# Nanobody substitutions against a bacterial ATP-binding protein

Target, a bacterial ATP-binding protein: MTTRSGAQRSHLASSPFKPKPEPVIERFELHDRVSHQSYGLGRVVGEESTAVTVDFGNRTLRITSPFHKLEKL

Starting nanobody, numbered sequentially: QVQLVESGGGLVQPGGSLRLSCAASGIDISNSNMGWYRQAPGKQRELVAASFGRSYITYADSVKGRFTISRDNDKSTVYLQMNSLKPEDTAVYYCNINWWDDSSGRYKNSWGQGTQVTVSS

Structure prediction before any mutation:
């Protein structure tokens, strides 16, 4: 009764519906004015393919995609 | 340690007005970046208004035309004038100030403790 085909698990593991991270260049640029829900107002001081570095004042933080709490102003 | 103190919240009927204040004593806010945020129960904190230096001001779409951010540099105080208030404006309002600190040669950032605004019919 227990079949060992495993095809169903392989299809789920390779699902094409997983979203790719949003490219940083398309959403944030150096010197952009930004808002973070927790860290407040800041400015972009660095960019990577899937991360931005933001100077919020007291600290400079690297924030990786997805950017759920970060907004370009 | 710098502390920001919000005031001016309260209970108001729909269509009413309130002015929030954020006192930032000991900070030169003349070229600071400042923002008002709000958080309603069960929701994420959101930006309401921001002023970057003296020339760049932005508002959330939901408050545009009703709310005005301003500052009084002599009193080191940031304001949010809220007109035509609606029940959906009910939230705790927080100020955030990002200022240049000459002694450290870098920006610093502080949040206020929050002030409750309740708009109820």
């Amino acid at each position: 009764m227990t079949t060992r085909s495993g095809a169903q698990r392989s299809h789920l593991a390779s699902s094409p519906f997983k979203p790719k991270p949003e490219p940083v260049i398309e959403r944030f640029e150096l010197h952009d004015r930004v808002s973070h829900q927790s860290y407040g107002l800041g400015r972009v001081v660095g960019e990577e393919s899937t991360a931005v570095t933001v100077d919020f004042g007291n600290r400079t933080l690297r924030i990786t995609s997805p950017f759920h709490k970060l907004e370009k102003l | 340690q710098v502390q920001l103190v919000e005031s001016g919240g309260g209970l108001v009927q729909p269509g009413g007005s309130l002015r929030l204040s954020c006192a930032a004593s000991g900070i030169d806010i003349s070229n600071s970046n400042m923002g008002w945020y709000r958080q309603a129960p069960g929701k994420q904190r959101e930006l309401v208004a921001a002023s970057f230096g003296r020339s760049y001001i932005t508002y959330a779409d939901s408050v545009k035309g009703r709310f005005t951010i301003s500052r009084d540099n002599d009193k080191s105080t940031v304001y949010l004038q809220m007109n035509s208030l609606k029940p959906e404006d009910t939230a705790v309002y927080y100020c955030n100030i990002n200022w240049w600190d000459d002694s450290s040669g870098r920006y610093k950032n502080s949040w206020g403790q929050g002030t409750q605004v309740t708009v109820s019919s």

All structures and binding changes here are computed predictions, not measurements.

## Phe52 to Pro

The binder's Phe52, in CDR2, packs against target Arg33, Leu41 and Leu73. The prediction is that Pro strengthens binding, and it is carried forward. Pro52 gives up Leu41 but adds a backbone hydrogen bond to Arg33. The binder's Tyr107 also gains a backbone bond to target Asn58, so the smaller, rigid ring may let the nanobody seat better.

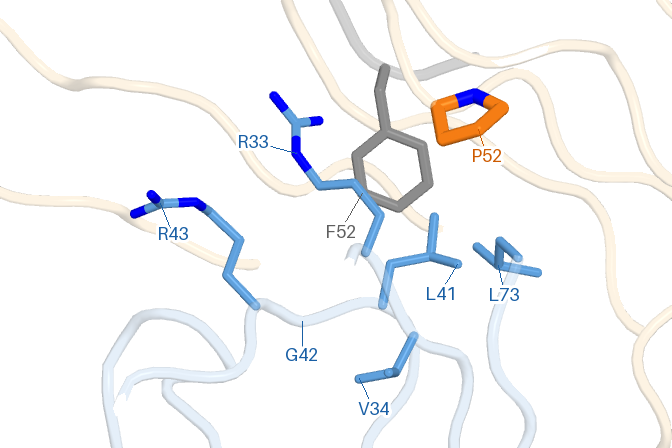
Phe52 to Pro near target Arg33, Leu41 and Leu73, with the old side chain gray, the new one orange and target residues blue. Each close-up shows one of several predicted models, with close polar atoms joined by dashes; the text goes by what most predictions agree on, which may be fewer bonds.

## Asn98 to Arg

In CDR3, Asn98 hydrogen-bonds to the backbone of target Leu41 and Phe56. With Arg here, the variant is predicted to bind far more loosely than the best design so far. No reliable pose emerges, probably because long, charged Arg cannot replace a compact amide against the backbone.

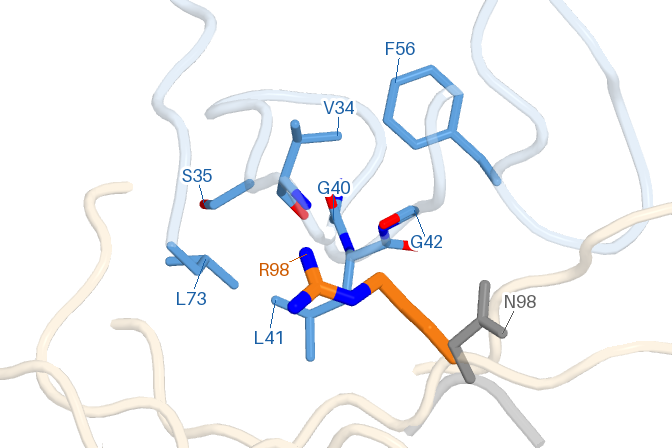
Asn98 to Arg, overlaid on the earlier pose near target Leu41 and Phe56.

## Asn96 to Leu

Asn96, also in CDR3, packs against target Leu41 and hydrogen-bonds to its backbone. Swapping in Leu severely impairs predicted binding and leaves the pose uncertain. Leu is similar in size but cannot form that side-chain bond, a likely cause.

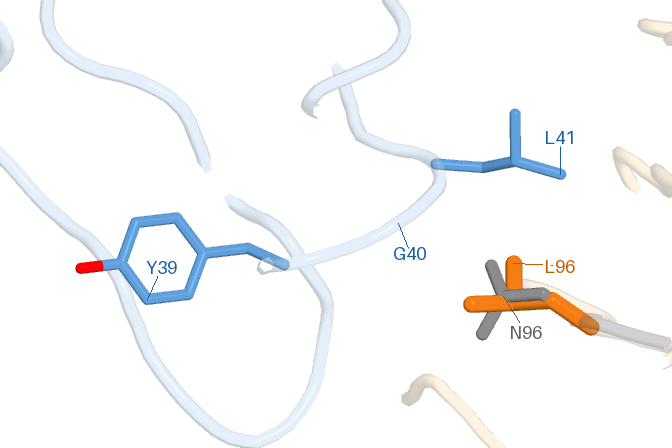
Asn96 to Leu, overlaid on the earlier pose near target Gly40 and Leu41.

## Asn31 to Phe and Asn96 to Lys

CDR1's Asn31 only grazes target Arg33, while Asn96 bonds to the target's Leu41 backbone. The computed outcome of this pair is a large loss of binding, with no dependable pose. Losing the amide at 96 could suffice, although Phe31 may contribute.

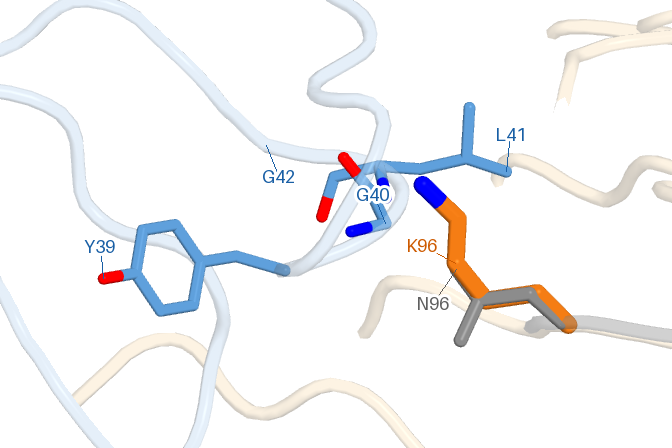
Asn96 to Lys, overlaid on the earlier pose near target Gly40 and Leu41.

## Pro52 to Tyr and Lys108 to Asn

Pro52 contacts target Arg33 and Leu73, and CDR3's Lys108 brushes target Gly57 and Asn58. Predicted affinity worsens with these substitutions. Tyr52 bonds to the backbone of target Val34 and Gly42, while Asn108 stays peripheral. However, both backbone bonds gained with Pro disappear. An aromatic ring at 52 may restore the starting fit, though its effect is not isolated.

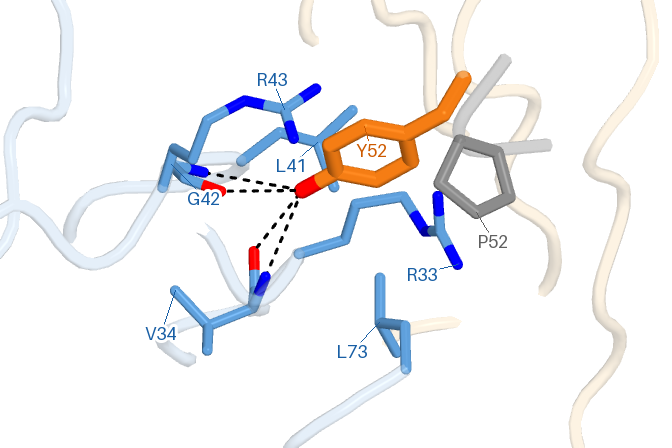
Pro52 to Tyr near target Arg33, Val34, Gly42 and Leu73.

## Gly35 to Tyr

The binder's Gly35, in CDR1, makes only glancing contact with target Leu41. Tyr is expected to weaken binding greatly. The complex has no convincing pose, suggesting too little room for a large ring.

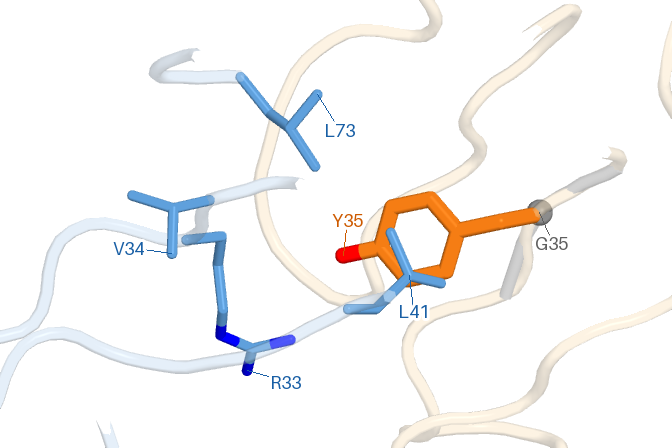
Gly35 to Tyr, overlaid on the earlier pose near target Leu41 and Leu73.

## Asn33 to Trp and Thr58 to Val

The binder's Asn33, in CDR1, packs against target Leu41, and CDR2's Thr58 against target Leu73. This variant is predicted to bind more tightly than the best design so far, and both substitutions are kept. Trp33 spans target Arg33, Leu41 and Arg43, while Val58 retains Leu73. A broad indole suits leucine and arginine side chains, and Val offers leucine a wholly nonpolar neighbor, so either could explain the gain.

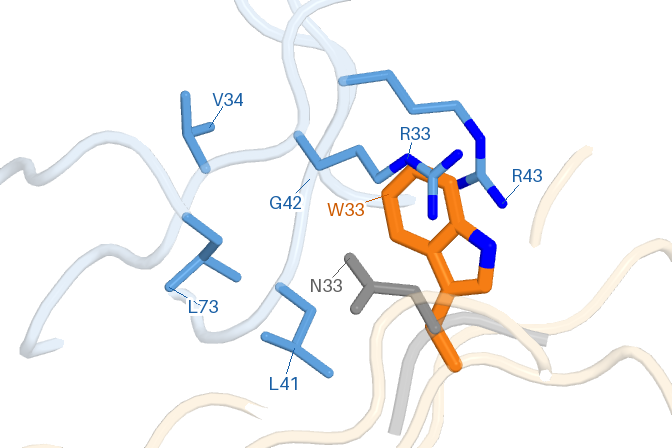
Asn33 to Trp near target Arg33, Leu41 and Arg43.

## Arg106 to Ser

CDR3's Arg106 has no lasting target contact in the best design so far. Swapping in Ser leaves predicted binding essentially unaltered. Ser makes no stable contact either, so the position seems to contribute little, and Arg stays.

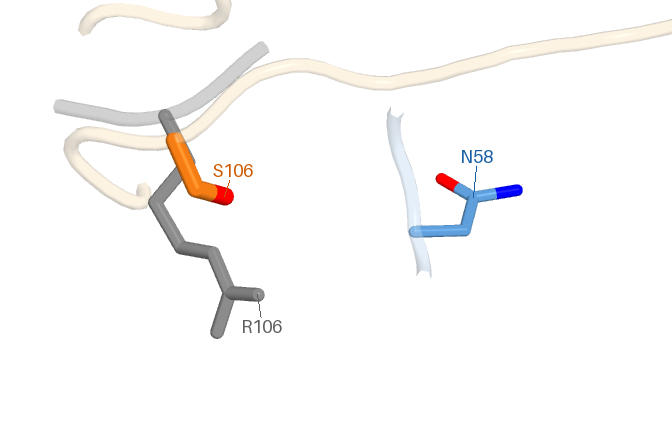
Arg106 to Ser near target Asn58.

## Trp33 to Arg and Asn98 to Arg

Trp33 covers target Arg33, Leu41 and Arg43, and Asn98 now bonds to target Arg43 as well as the backbone. The modelled outcome is a steep loss of binding, without a credible pose. Arg98 was already damaging alone, and another positive charge facing two target arginines may add repulsion.

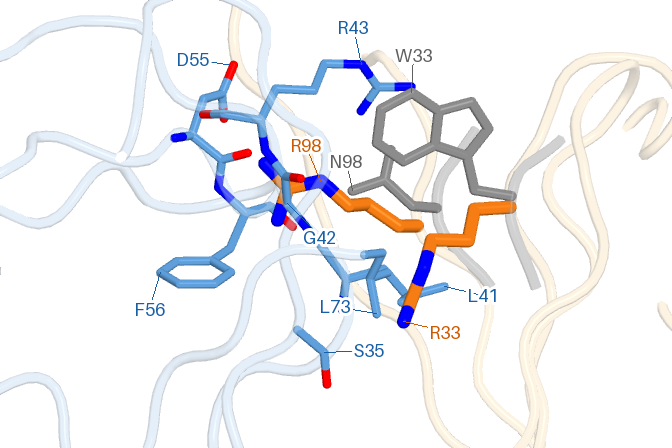
Trp33 to Arg and Asn98 to Arg, overlaid on the earlier pose near target Leu41, Arg43 and Phe56.

## Tyr107 to Glu

CDR3's Tyr107 packs against target Arg43 and shares a backbone-to-backbone bond with target Asn58. With Glu, predicted affinity worsens sharply. Glu107 forms salt bridges with target Arg33 and Arg43 but lies close to the target's negative Asp55, and binder Trp33 and Asn98 both lose Arg43. Repulsion and lost contacts apparently outweigh the ion pairs.

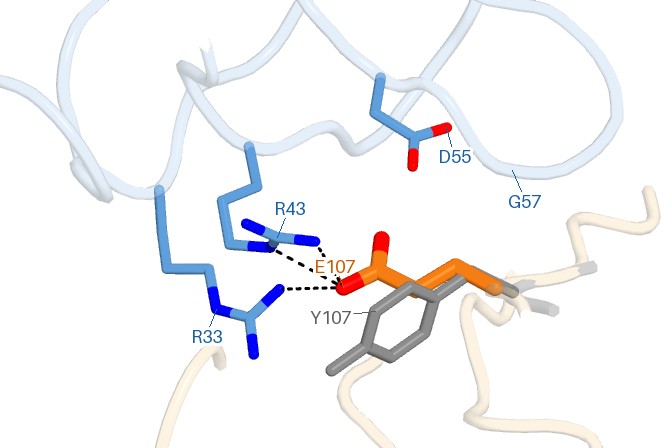
Tyr107 to Glu near target Arg33, Arg43 and Asp55.

## Tyr56 to Trp and Asn96 to Ser

CDR2's Tyr56 packs against target Leu73 and bonds to its backbone, while Asn96 bonds to the target's Leu41 backbone. Together the substitutions are expected to weaken binding. Trp56 packs against target Arg33 and Leu73, and Ser96 merely skims target Gly40. Both hydrogen bonds are gone, and either loss could be responsible.

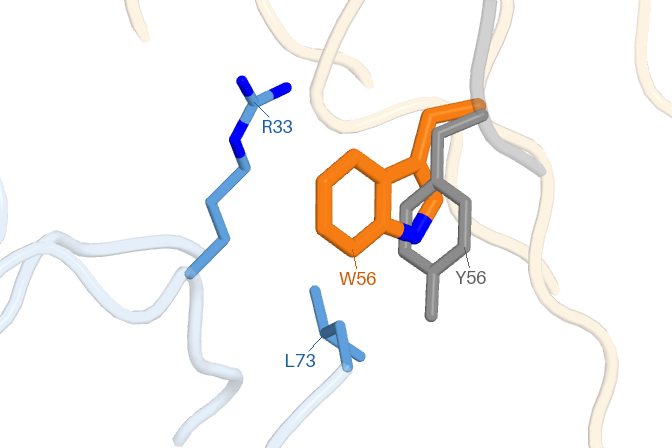
Tyr56 to Trp near target Arg33 and Leu73, with the old binder overlaid on the new pose.

## Trp33 to Asn and Asn96 to Val

Trp33 lies across target Leu41 and two arginines, and Asn96 holds the Leu41 backbone. This variant is modelled as a far looser binder than the best design so far. Its pose is unresolved. Earlier designs docked with Asn at 33, making nonpolar Val96 the stronger suspect.

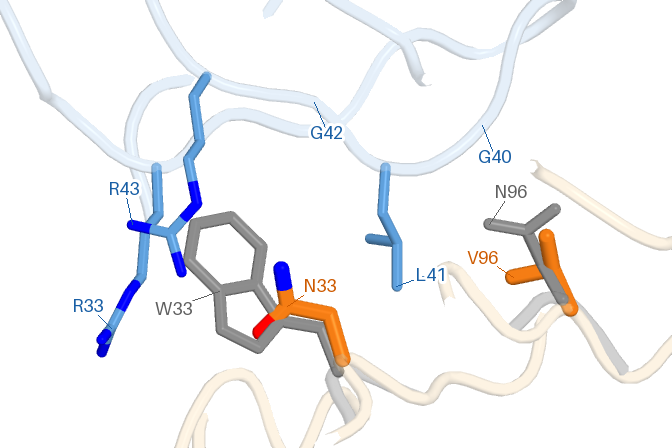
Trp33 to Asn and Asn96 to Val near target Arg33, Leu41 and Arg43.

## Trp33 to Asn and Asn98 to Ser

Trp33 and Asn98 each contact target Leu41 and Arg43, and Asn98 also bonds to the target's Phe56 backbone. Swapping in this pair impairs predicted binding. The binder's Asn33 reaches only Leu41, Ser98 has no persistent contact, and Tyr107 loses its bond to target Asn58. Both replacements seem too small to fill their predecessors' roles.

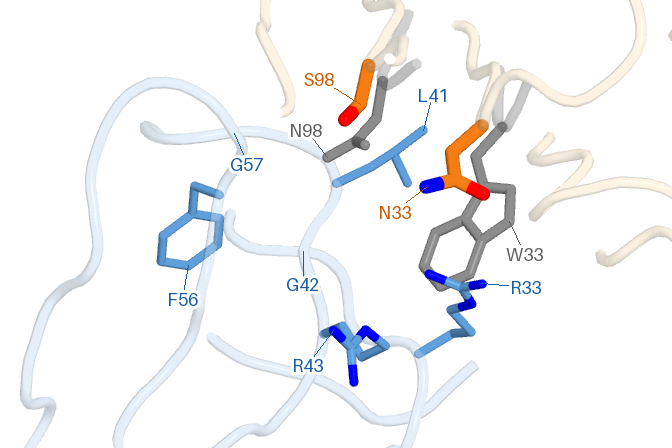
Trp33 to Asn and Asn98 to Ser near target Leu41, Arg43 and Phe56.

## Gly53 to Met

CDR2's Gly53 sits at the fringe of target Arg33. The computed outcome of Met here is a large loss of binding. Met adds no real contact, while Pro52 loses its bond to target Arg33 and Asn98 its bond to target Arg43. The loop may need a backbone shape that glycine adopts most easily.

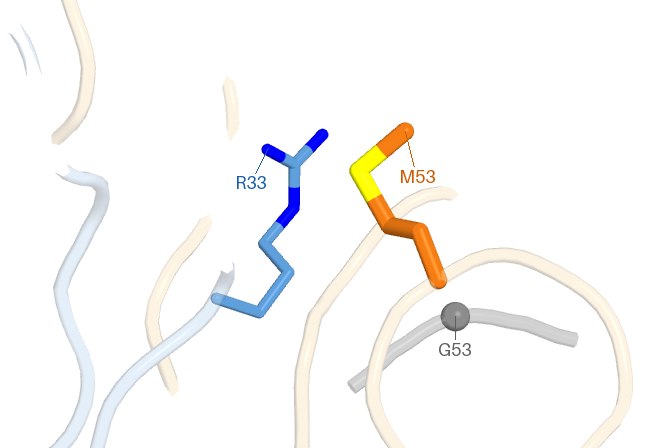
Gly53 to Met near target Arg33.

## Pro52 to Glu and Tyr107 to Asp

Pro52 rests on target Arg33 and Leu73, and Tyr107 on target Arg43. Predicted affinity worsens greatly with the two acids. Glu52 forms salt bridges with both arginines, but Asp107 lies near target Asp55, and Asn98 loses Arg43. The resemblance to Glu107 suggests repulsion again, although removing Pro52 may also matter.

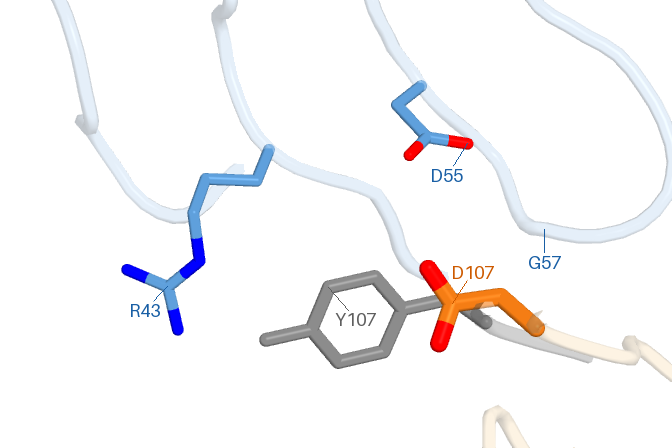
Tyr107 to Asp near target Arg43 and Asp55.

## Asn96 to Thr

Asn96 hydrogen-bonds to the backbone of target Leu41. The prediction is that Thr weakens binding. Thr96 packs against Leu41 without the bond, while binder Asn109 loses its own bond to that backbone and Trp111 loses target Tyr39. A short hydroxyl side chain apparently cannot match the amide's reach.

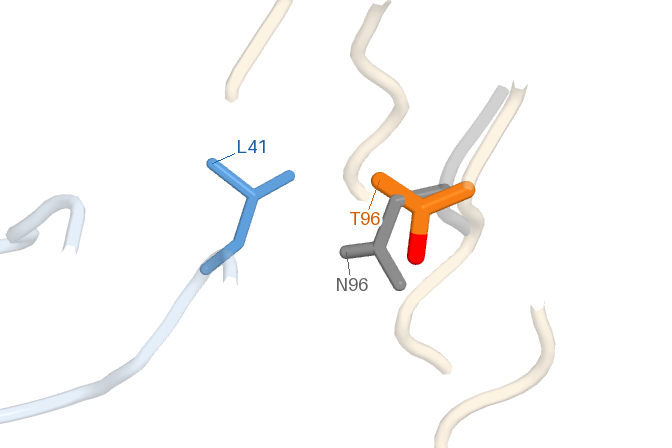
Asn96 to Thr near target Leu41, with the old binder overlaid on the new pose.

## The resulting design

The best design overall combines Asn33 to Trp, Phe52 to Pro and Thr58 to Val. It is predicted to bind far better than the starting nanobody, with moderate confidence in the interface.

Final sequence: QVQLVESGGGLVQPGGSLRLSCAASGIDISNSWMGWYRQAPGKQRELVAASPGRSYIVYADSVKGRFTISRDNDKSTVYLQMNSLKPEDTAVYYCNINWWDDSSGRYKNSWGQGTQVTVSS

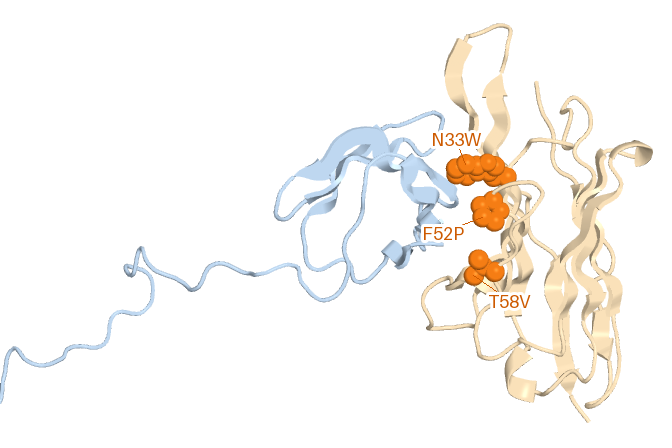
The whole final complex, with the target pale blue, the binder pale orange and side chains that differ from the start as orange spheres.

## What this target wants

The predictions favor compact amides against the backbone of target Leu41 and Phe56. Binder Asn96 bonds to Leu41, while Asn98 and Asn109 bond to both. Every variant replacing Asn96 or Asn98 lowers predicted binding.

Around these bonds, they favor uncharged packing: Trp33 across the target's Arg33, Leu41 and Arg43, Tyr107 against Arg43, and Pro52, Tyr56 and Val58 around Leu73. Trp33 and Val58 are supported as a pair. In the framework, Tyr37 bonds to target Ser35, and Trp111 covers target Tyr39 and Gly40, though neither was varied.

The predictions argue against bulk at binder Gly35 and Gly53, and against acids at 107, where the target's inviting arginines lie beside Asp55. Extra salt bridges do not appear to repay the loss of well-fitted packing and hydrogen bonds.